The target is the ATP-dependent Clp protease adaptor ClpS from an Ignavibacteriota bacterium.

Target sequence: MTHVPLQKPKQYEQTDTDVLIEQPARVILFNDEIHSFDEVLGQILKATGCDTSKAETLTWEVHTSGKAMVFEGQMDNCLTVSHILEEIALNTQIEV

Starting minibinder: QEKRFPDKSIARRLEKLLLRAAENGNPRLARQLLRVYERRIGPTMTDERTYRKIKRALRSILRR

The predicted pose of the binder on its target:
Amino acid sequence: MTHVPLQKPKQYEQTDTDVLIEQPARVILFNDEIHSFDEVLGQILKATGCDTSKAETLTWEVHTSGKAMVFEGQMDNCLTVSHILEEIALNTQIEV
Amino acid sequence: QEKRFPDKSIARRLEKLLLRAAENGNPRLARQLLRVYERRIGPTMTDERTYRKIKRALRSILRR
Repeated sequence: MTHVPLQKPKQYEQTDTDVLIEQPARVILFNDEIHSFDEVLGQILKATGCDTSKAETLTWEVHTSGKAMVFEGQMDNCLTVSHILEEIALNTQIEV
Repeated sequence: QEKRFPDKSIARRLEKLLLRAAENGNPRLARQLLRVYERRIGPTMTDERTYRKIKRALRSILRR
């Protein structure tokens, strides 16, 4: 049950949009040779709050493609997500 | 009392990211990071020399 649109409509669109002034940023998670699938999946869940199906899809994408965009939103939120991912020494980057 | 993250931890992360954005020539990222830095960290920063260093480094990439 993989649902890409889950990420888009969860937070935004209309009611509390601040996107008009600040462009959304993205958090990219990179693969490494150290962490297990379950460790990465668990940390994505913790950092982003997405459902397990989405986290599994993202974890697989990191493994197979070398990186994945795991979160998009305001910079403050991206910094929090990136911080949580890096608590276990995963590698992230924030893009705009 | 205190903030949502440890201010020193987030400040060091923001400083690192800001300097990296300057090195990579990424002014859009640098502007957004600087805005967060000034909102959350700048007024509470105890080392003004570090703040000036960051602003100086970013000046070079924010000029075009």

All structures and binding outcomes here are computer predictions, not measurements.

## Mutant 1: L14Y, L33F, V36F, R39K

These four binder mutations rank far worse than the starting design, which remains the template (the best design so far). In the template, L14, L33 and V36 rest on the hydrophobic target residues M75 and L79, and R39 forms a salt bridge with target D76. The mutant has no reliable pose; three aromatic rings may overcrowd this patch.

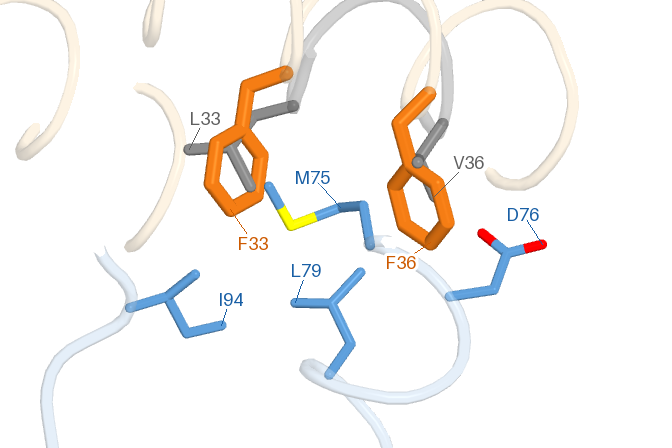
V36F and L33F on the template's pose near target M75 and L79, with old side chains gray, new ones orange and target residues blue. Only one of the repeated predictions is pictured each time, with dashes for its possible hydrogen bonds; the discussion ignores those that don't recur across predictions.

## Mutant 2: R13E, V36T, R39N

This combination is expected to be a much weaker binder. The model cannot place it confidently. Template R13, on the first helix, hydrogen-bonds to target S82 and pairs with E86, which would probably repel a glutamate. V36T also makes a hydrophobic contact more polar, and R39N removes a charge facing target D76.

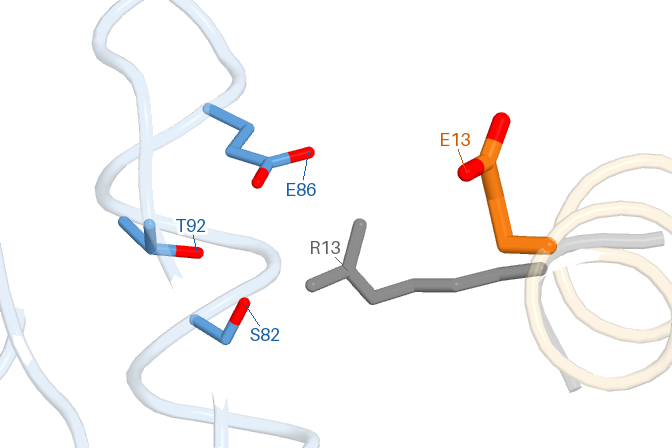
R13E on the template's pose, with target S82 and E86.

## Mutant 3: R13E, L17S, L33W, R40K

The mutant ranks far worse, again without a dependable pose. Besides the charge reversal at 13, it puts a bulky ring where L33 meets target M75, shrinks L17, which grazes target L79, and alters R40, a partner of target D76. Any of these could contribute.

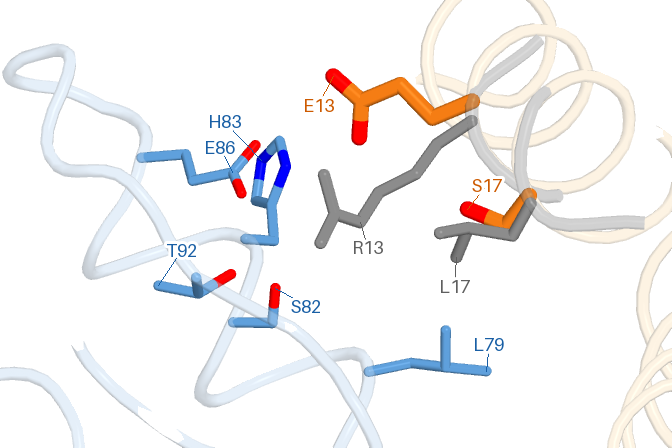
R13E and L17S on the template's pose, with target L79, S82 and E86.

## Mutant 4: L17K, R28Q, L29V

A weaker binder is expected from these mutations. Template R28 and L29, on the second helix, both lie against target V96. Shortening them, or adding a charge near target L79, might loosen the packing, but the pose is too uncertain to tell.

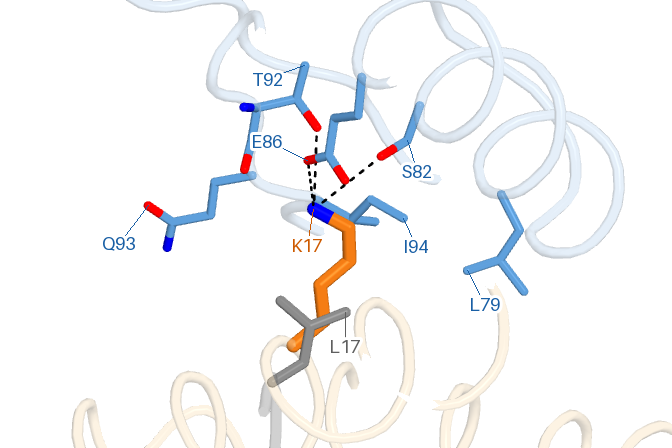
L17K with target L79, S82 and I94.

## Mutant 5: R13H, R28E, E48P

This set ranks far better and becomes the template. H13 keeps the hydrogen bond to target S82 and trades the E86 salt bridge for packing against S82, H83 and E86, plus a hydrogen bond to the H83 backbone. Binder K16 now pairs with target E86, and binder L29 reaches target I94.

E28 lies on target V96 as arginine did, and position 48, on the third helix, has no lasting contact before or after. The compact ring at 13 is a plausible source of the gain, though it is not isolated here.

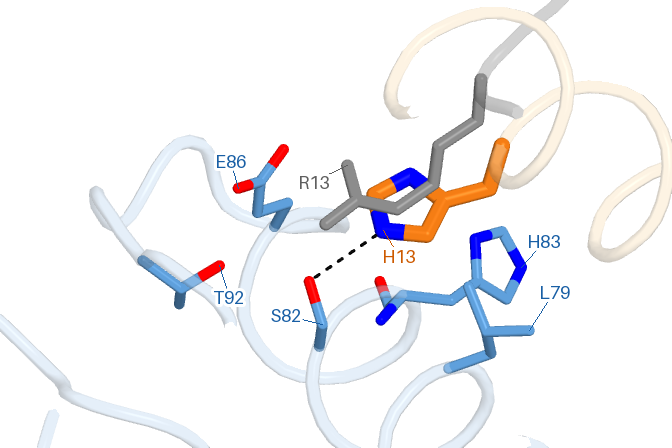
R13H with target S82, H83 and E86.

## Mutant 6: H13Q

Alone, H13Q is expected to give a much weaker binder. The pose changes: Q13 hydrogen-bonds to target S82, E86 and T92 and touches I94, but loses H83. Hydrogen bonding alone apparently cannot replace the fit of the histidine ring.

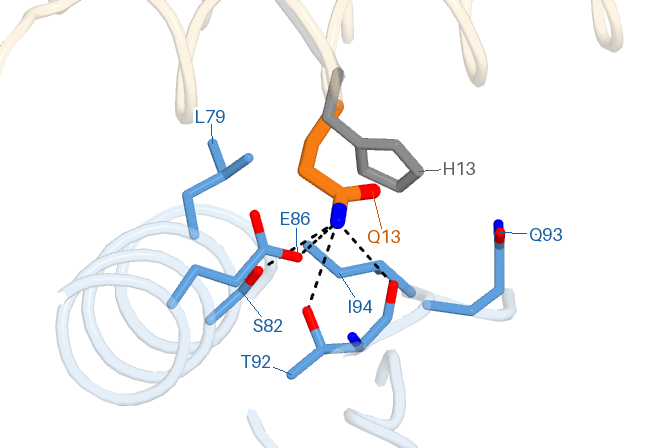
H13Q, with the template laid onto the new pose, near target S82, E86 and T92.

## Mutant 7: N24Q

N24Q ranks better and is carried forward. Asparagine at this first-helix position has no stable contact, whereas glutamine hydrogen-bonds to target Q93, probably because it is one methylene longer. Binder R20 also gains a hydrogen bond to the backbone of target T92, on the same strand.

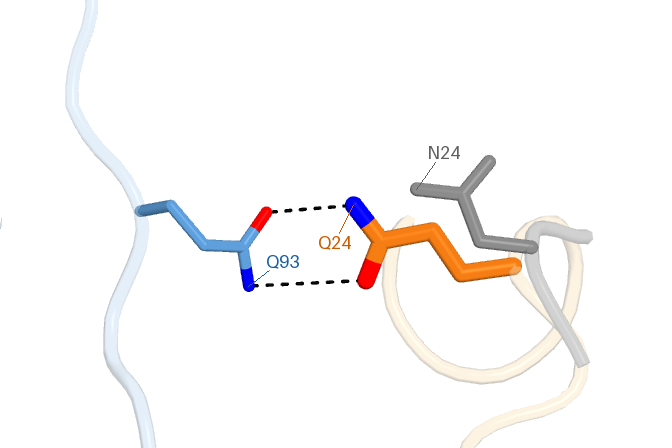
N24Q with target Q93.

## Mutant 8: K16Y, R20K, R39D, R40I

Together these are expected to make a far weaker binder. No convincing pose emerges. Template K16 and R20 pair with target E86, and R39 and R40 with target D76. Removing two positive charges and reversing a third likely undermines both acidic anchors.

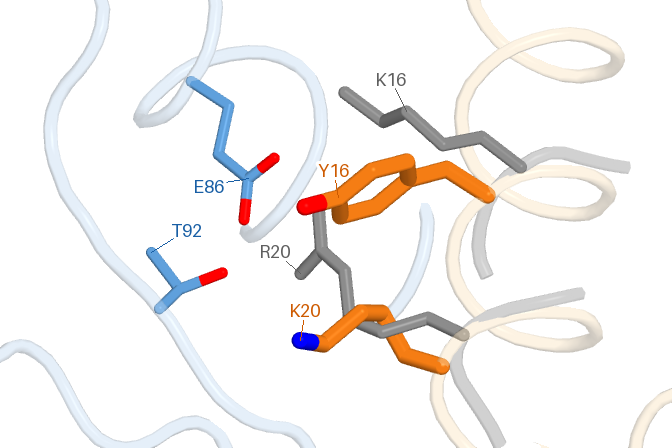
K16Y and R20K on the template's pose, with target E86 and T92.

## Mutant 9: K8R, Q24A, T50L, K55R

This mutant ranks worse. Alanine at 24 cannot hydrogen-bond to target Q93, while positions 8, 50 and 55 have no persistent target contact in either form. The lost bond is the likeliest cause, in keeping with mutant 7.

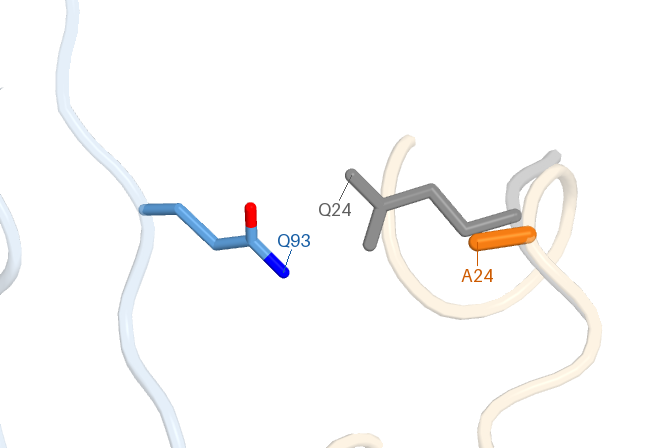
Q24A with target Q93.

## Mutant 10: H13Q

Repeated on the template carrying Q24, H13Q ranks far worse. Glutamine again leaves target H83 and bonds to S82, E86 and T92. The pose shifts, separating binder R20 from target E86 and binder Q24 from target Q93, which suggests that H13 positions the whole first helix.

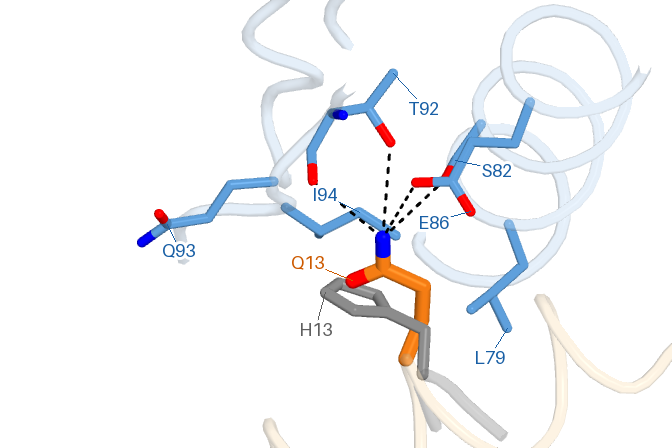
H13Q, with the template laid onto the new pose, beside target S82, E86 and T92.

## Mutant 11: K16R, L33I, T44E, R63A

The result is expected to be a stronger binder, and all four mutations join the template. I33 keeps leucine's contact with target L79 but not with M75, and binder V36 gains packing against target D76. R16 loses lysine's salt bridge with target E86, and loop positions 44 and 63 have no steady contact before or after. These changes do not readily explain the improvement.

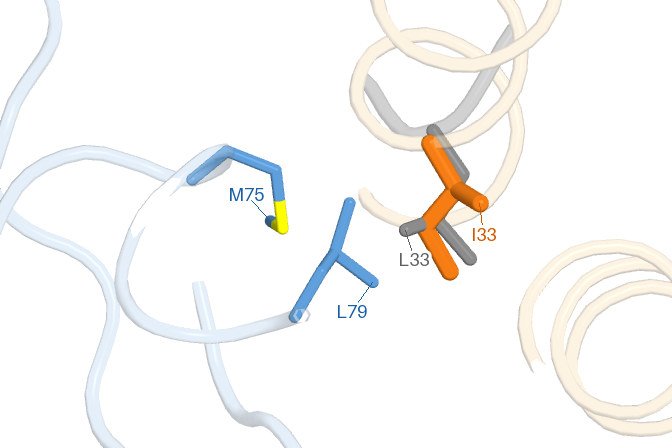
L33I with target M75 and L79.

## Mutant 12: R4E, H13Q, L17F

This trio ranks far worse. F17 spreads over target L79, S82, H83 and E86, where leucine makes only glancing contacts, and binder L29 picks up target M75. However, Q13 retains only target H83, binder S9 and I10 lose that residue, and binder R20 loses the target T92 backbone. Position 4 stays off the interface. Given mutants 6 and 10, H13Q is the main suspect.

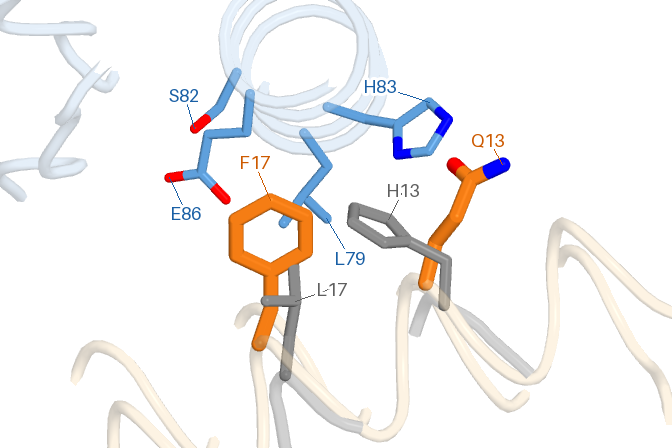
H13Q and L17F, with the template laid onto the new pose, near target S82, H83 and E86.

## Mutant 13: I10Y, L29W, R35N

With these mutations, a much weaker binder is expected. Y10 adds target L79 to its H83 contact and W29 still covers target I94 and V96, but N35 loses arginine's salt bridge with target E22. Binder R20, E28 and V36 also part from target E86, V96 and M75 respectively, perhaps displaced by the larger rings.

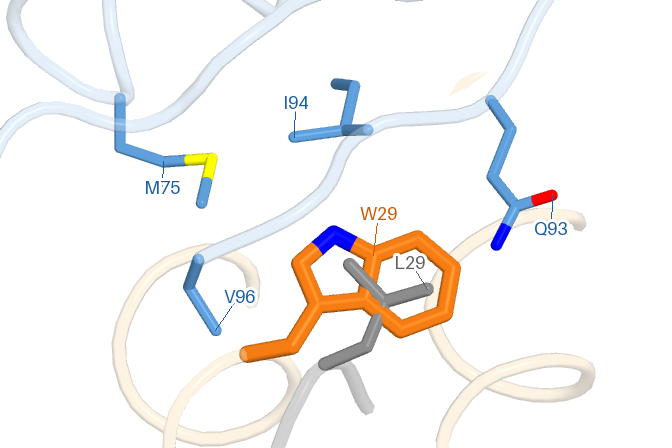
L29W with target I94 and V96.

## Mutant 14: I10T, R16H, I33E, V36I

The design ranks far worse and has no trustworthy pose. I33E puts a charge against hydrophobic target L79, a likely penalty. T10 also offers target H83 less nonpolar surface, and I36 adds bulk beside target M75, D76 and L79. The replaced R16 has no steady contact to lose.

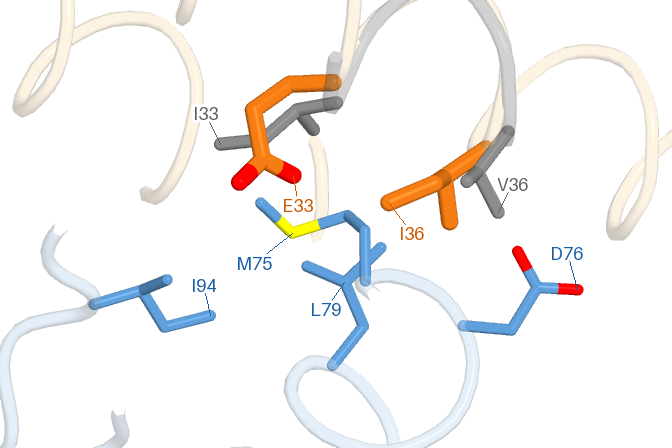
V36I and I33E on the template's pose, with target M75, D76 and L79.

## Mutant 15: F5Q, Q24N, R39D

These changes are expected to yield a far weaker binder. All three positions lose their target contacts: a light touch on T80 at 5, the Q93 hydrogen bond at 24 and the D76 salt bridge at 39. Q24N undoes an earlier gain, and D39 probably repels target D76.

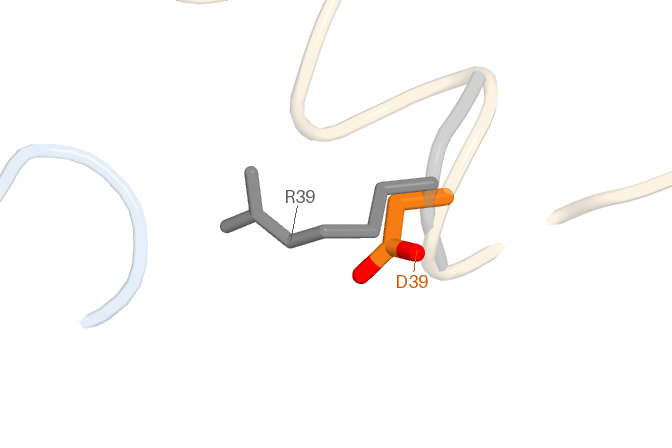
R39D, with the template laid onto the new pose and no target residue near enough to draw.

## Mutant 16: L17F

By itself, L17F ranks worse. Leucine only brushes target L79, S82 and I94, while phenylalanine presses on L79, E86 and I94. Binder I33 gains target M75, but binder R20 loses its salt bridge with target E86. The ring may crowd out an interaction worth more than the added packing.

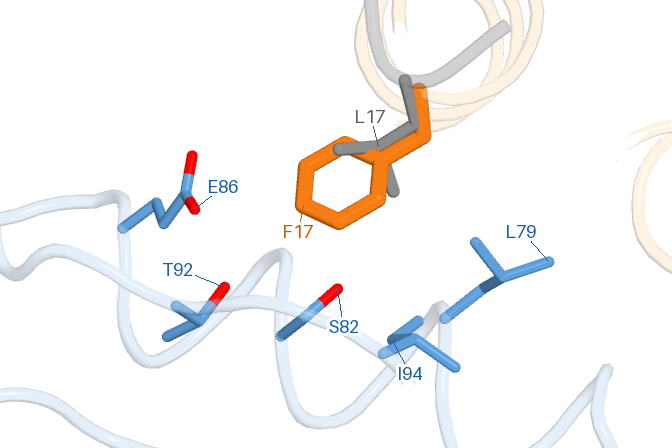
L17F with target L79, E86 and I94.

## Mutant 17: R20H, E28Q, R40G

This mutant is expected to be a much weaker binder. H20 merely skims target Q93, giving up arginine's bonds to E86 and the T92 backbone. Q28 still lies on target V96, and binder I33 gains M75. G40 cannot pair with target D76, and binder R39 and Q24 lose target D76 and Q93. The loss of polar contacts on both helices probably explains the drop.

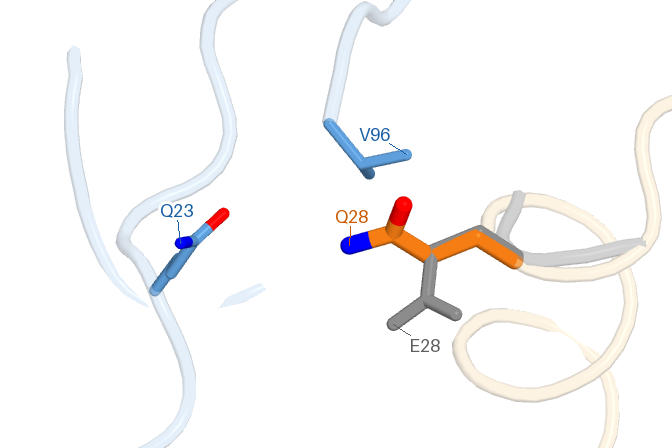
E28Q, with the template laid onto the new pose, near target Q23 and V96.

## What ClpS favors in a binder

The best design is mutant 11, which ranks far better than the start and has a confidently predicted interface: QEKRFPDKSIARHLERLLLRAAEQGNPELARQILRVYERRIGPEMTDPRTYRKIKRALRSILAR

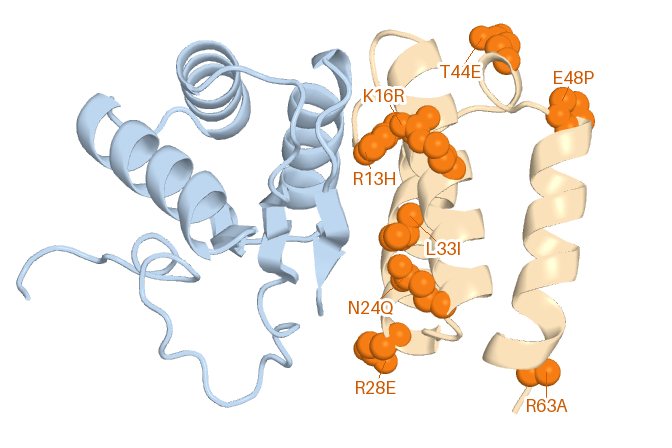
The final complex, with the target pale blue, the binder pale orange and side chains changed from the start as orange spheres.

On the binder's first helix, the predictions favor histidine at 13 against target S82, H83 and E86, and glutamine at 24 to reach target Q93. Both have support from single mutations. Binder S9 and I10 also engage target H83, while R20 spans target E86 and the T92 backbone.

The hydrophobic center appears to suit moderate aliphatic side chains: binder L14, I33 and V36 around target L79 and M75, and binder L29 on target I94 and V96. Binder E28 and Q32 add packing on target V96. The acidic edges appear to favor positive charge, with binder R35 facing target E22 and binder R39 and R40 facing target D76. These preferences are less certain, since they rest on modelled contacts and combined mutations.

The predictions argue against glutamine at 13, shorter side chains at 24 and phenylalanine at 17. More tentatively, they disfavor acids facing target D76 or E86, and bulky rings or charges in the hydrophobic center. Extra contacts at one position can cost more than they add when they disturb the surrounding interactions.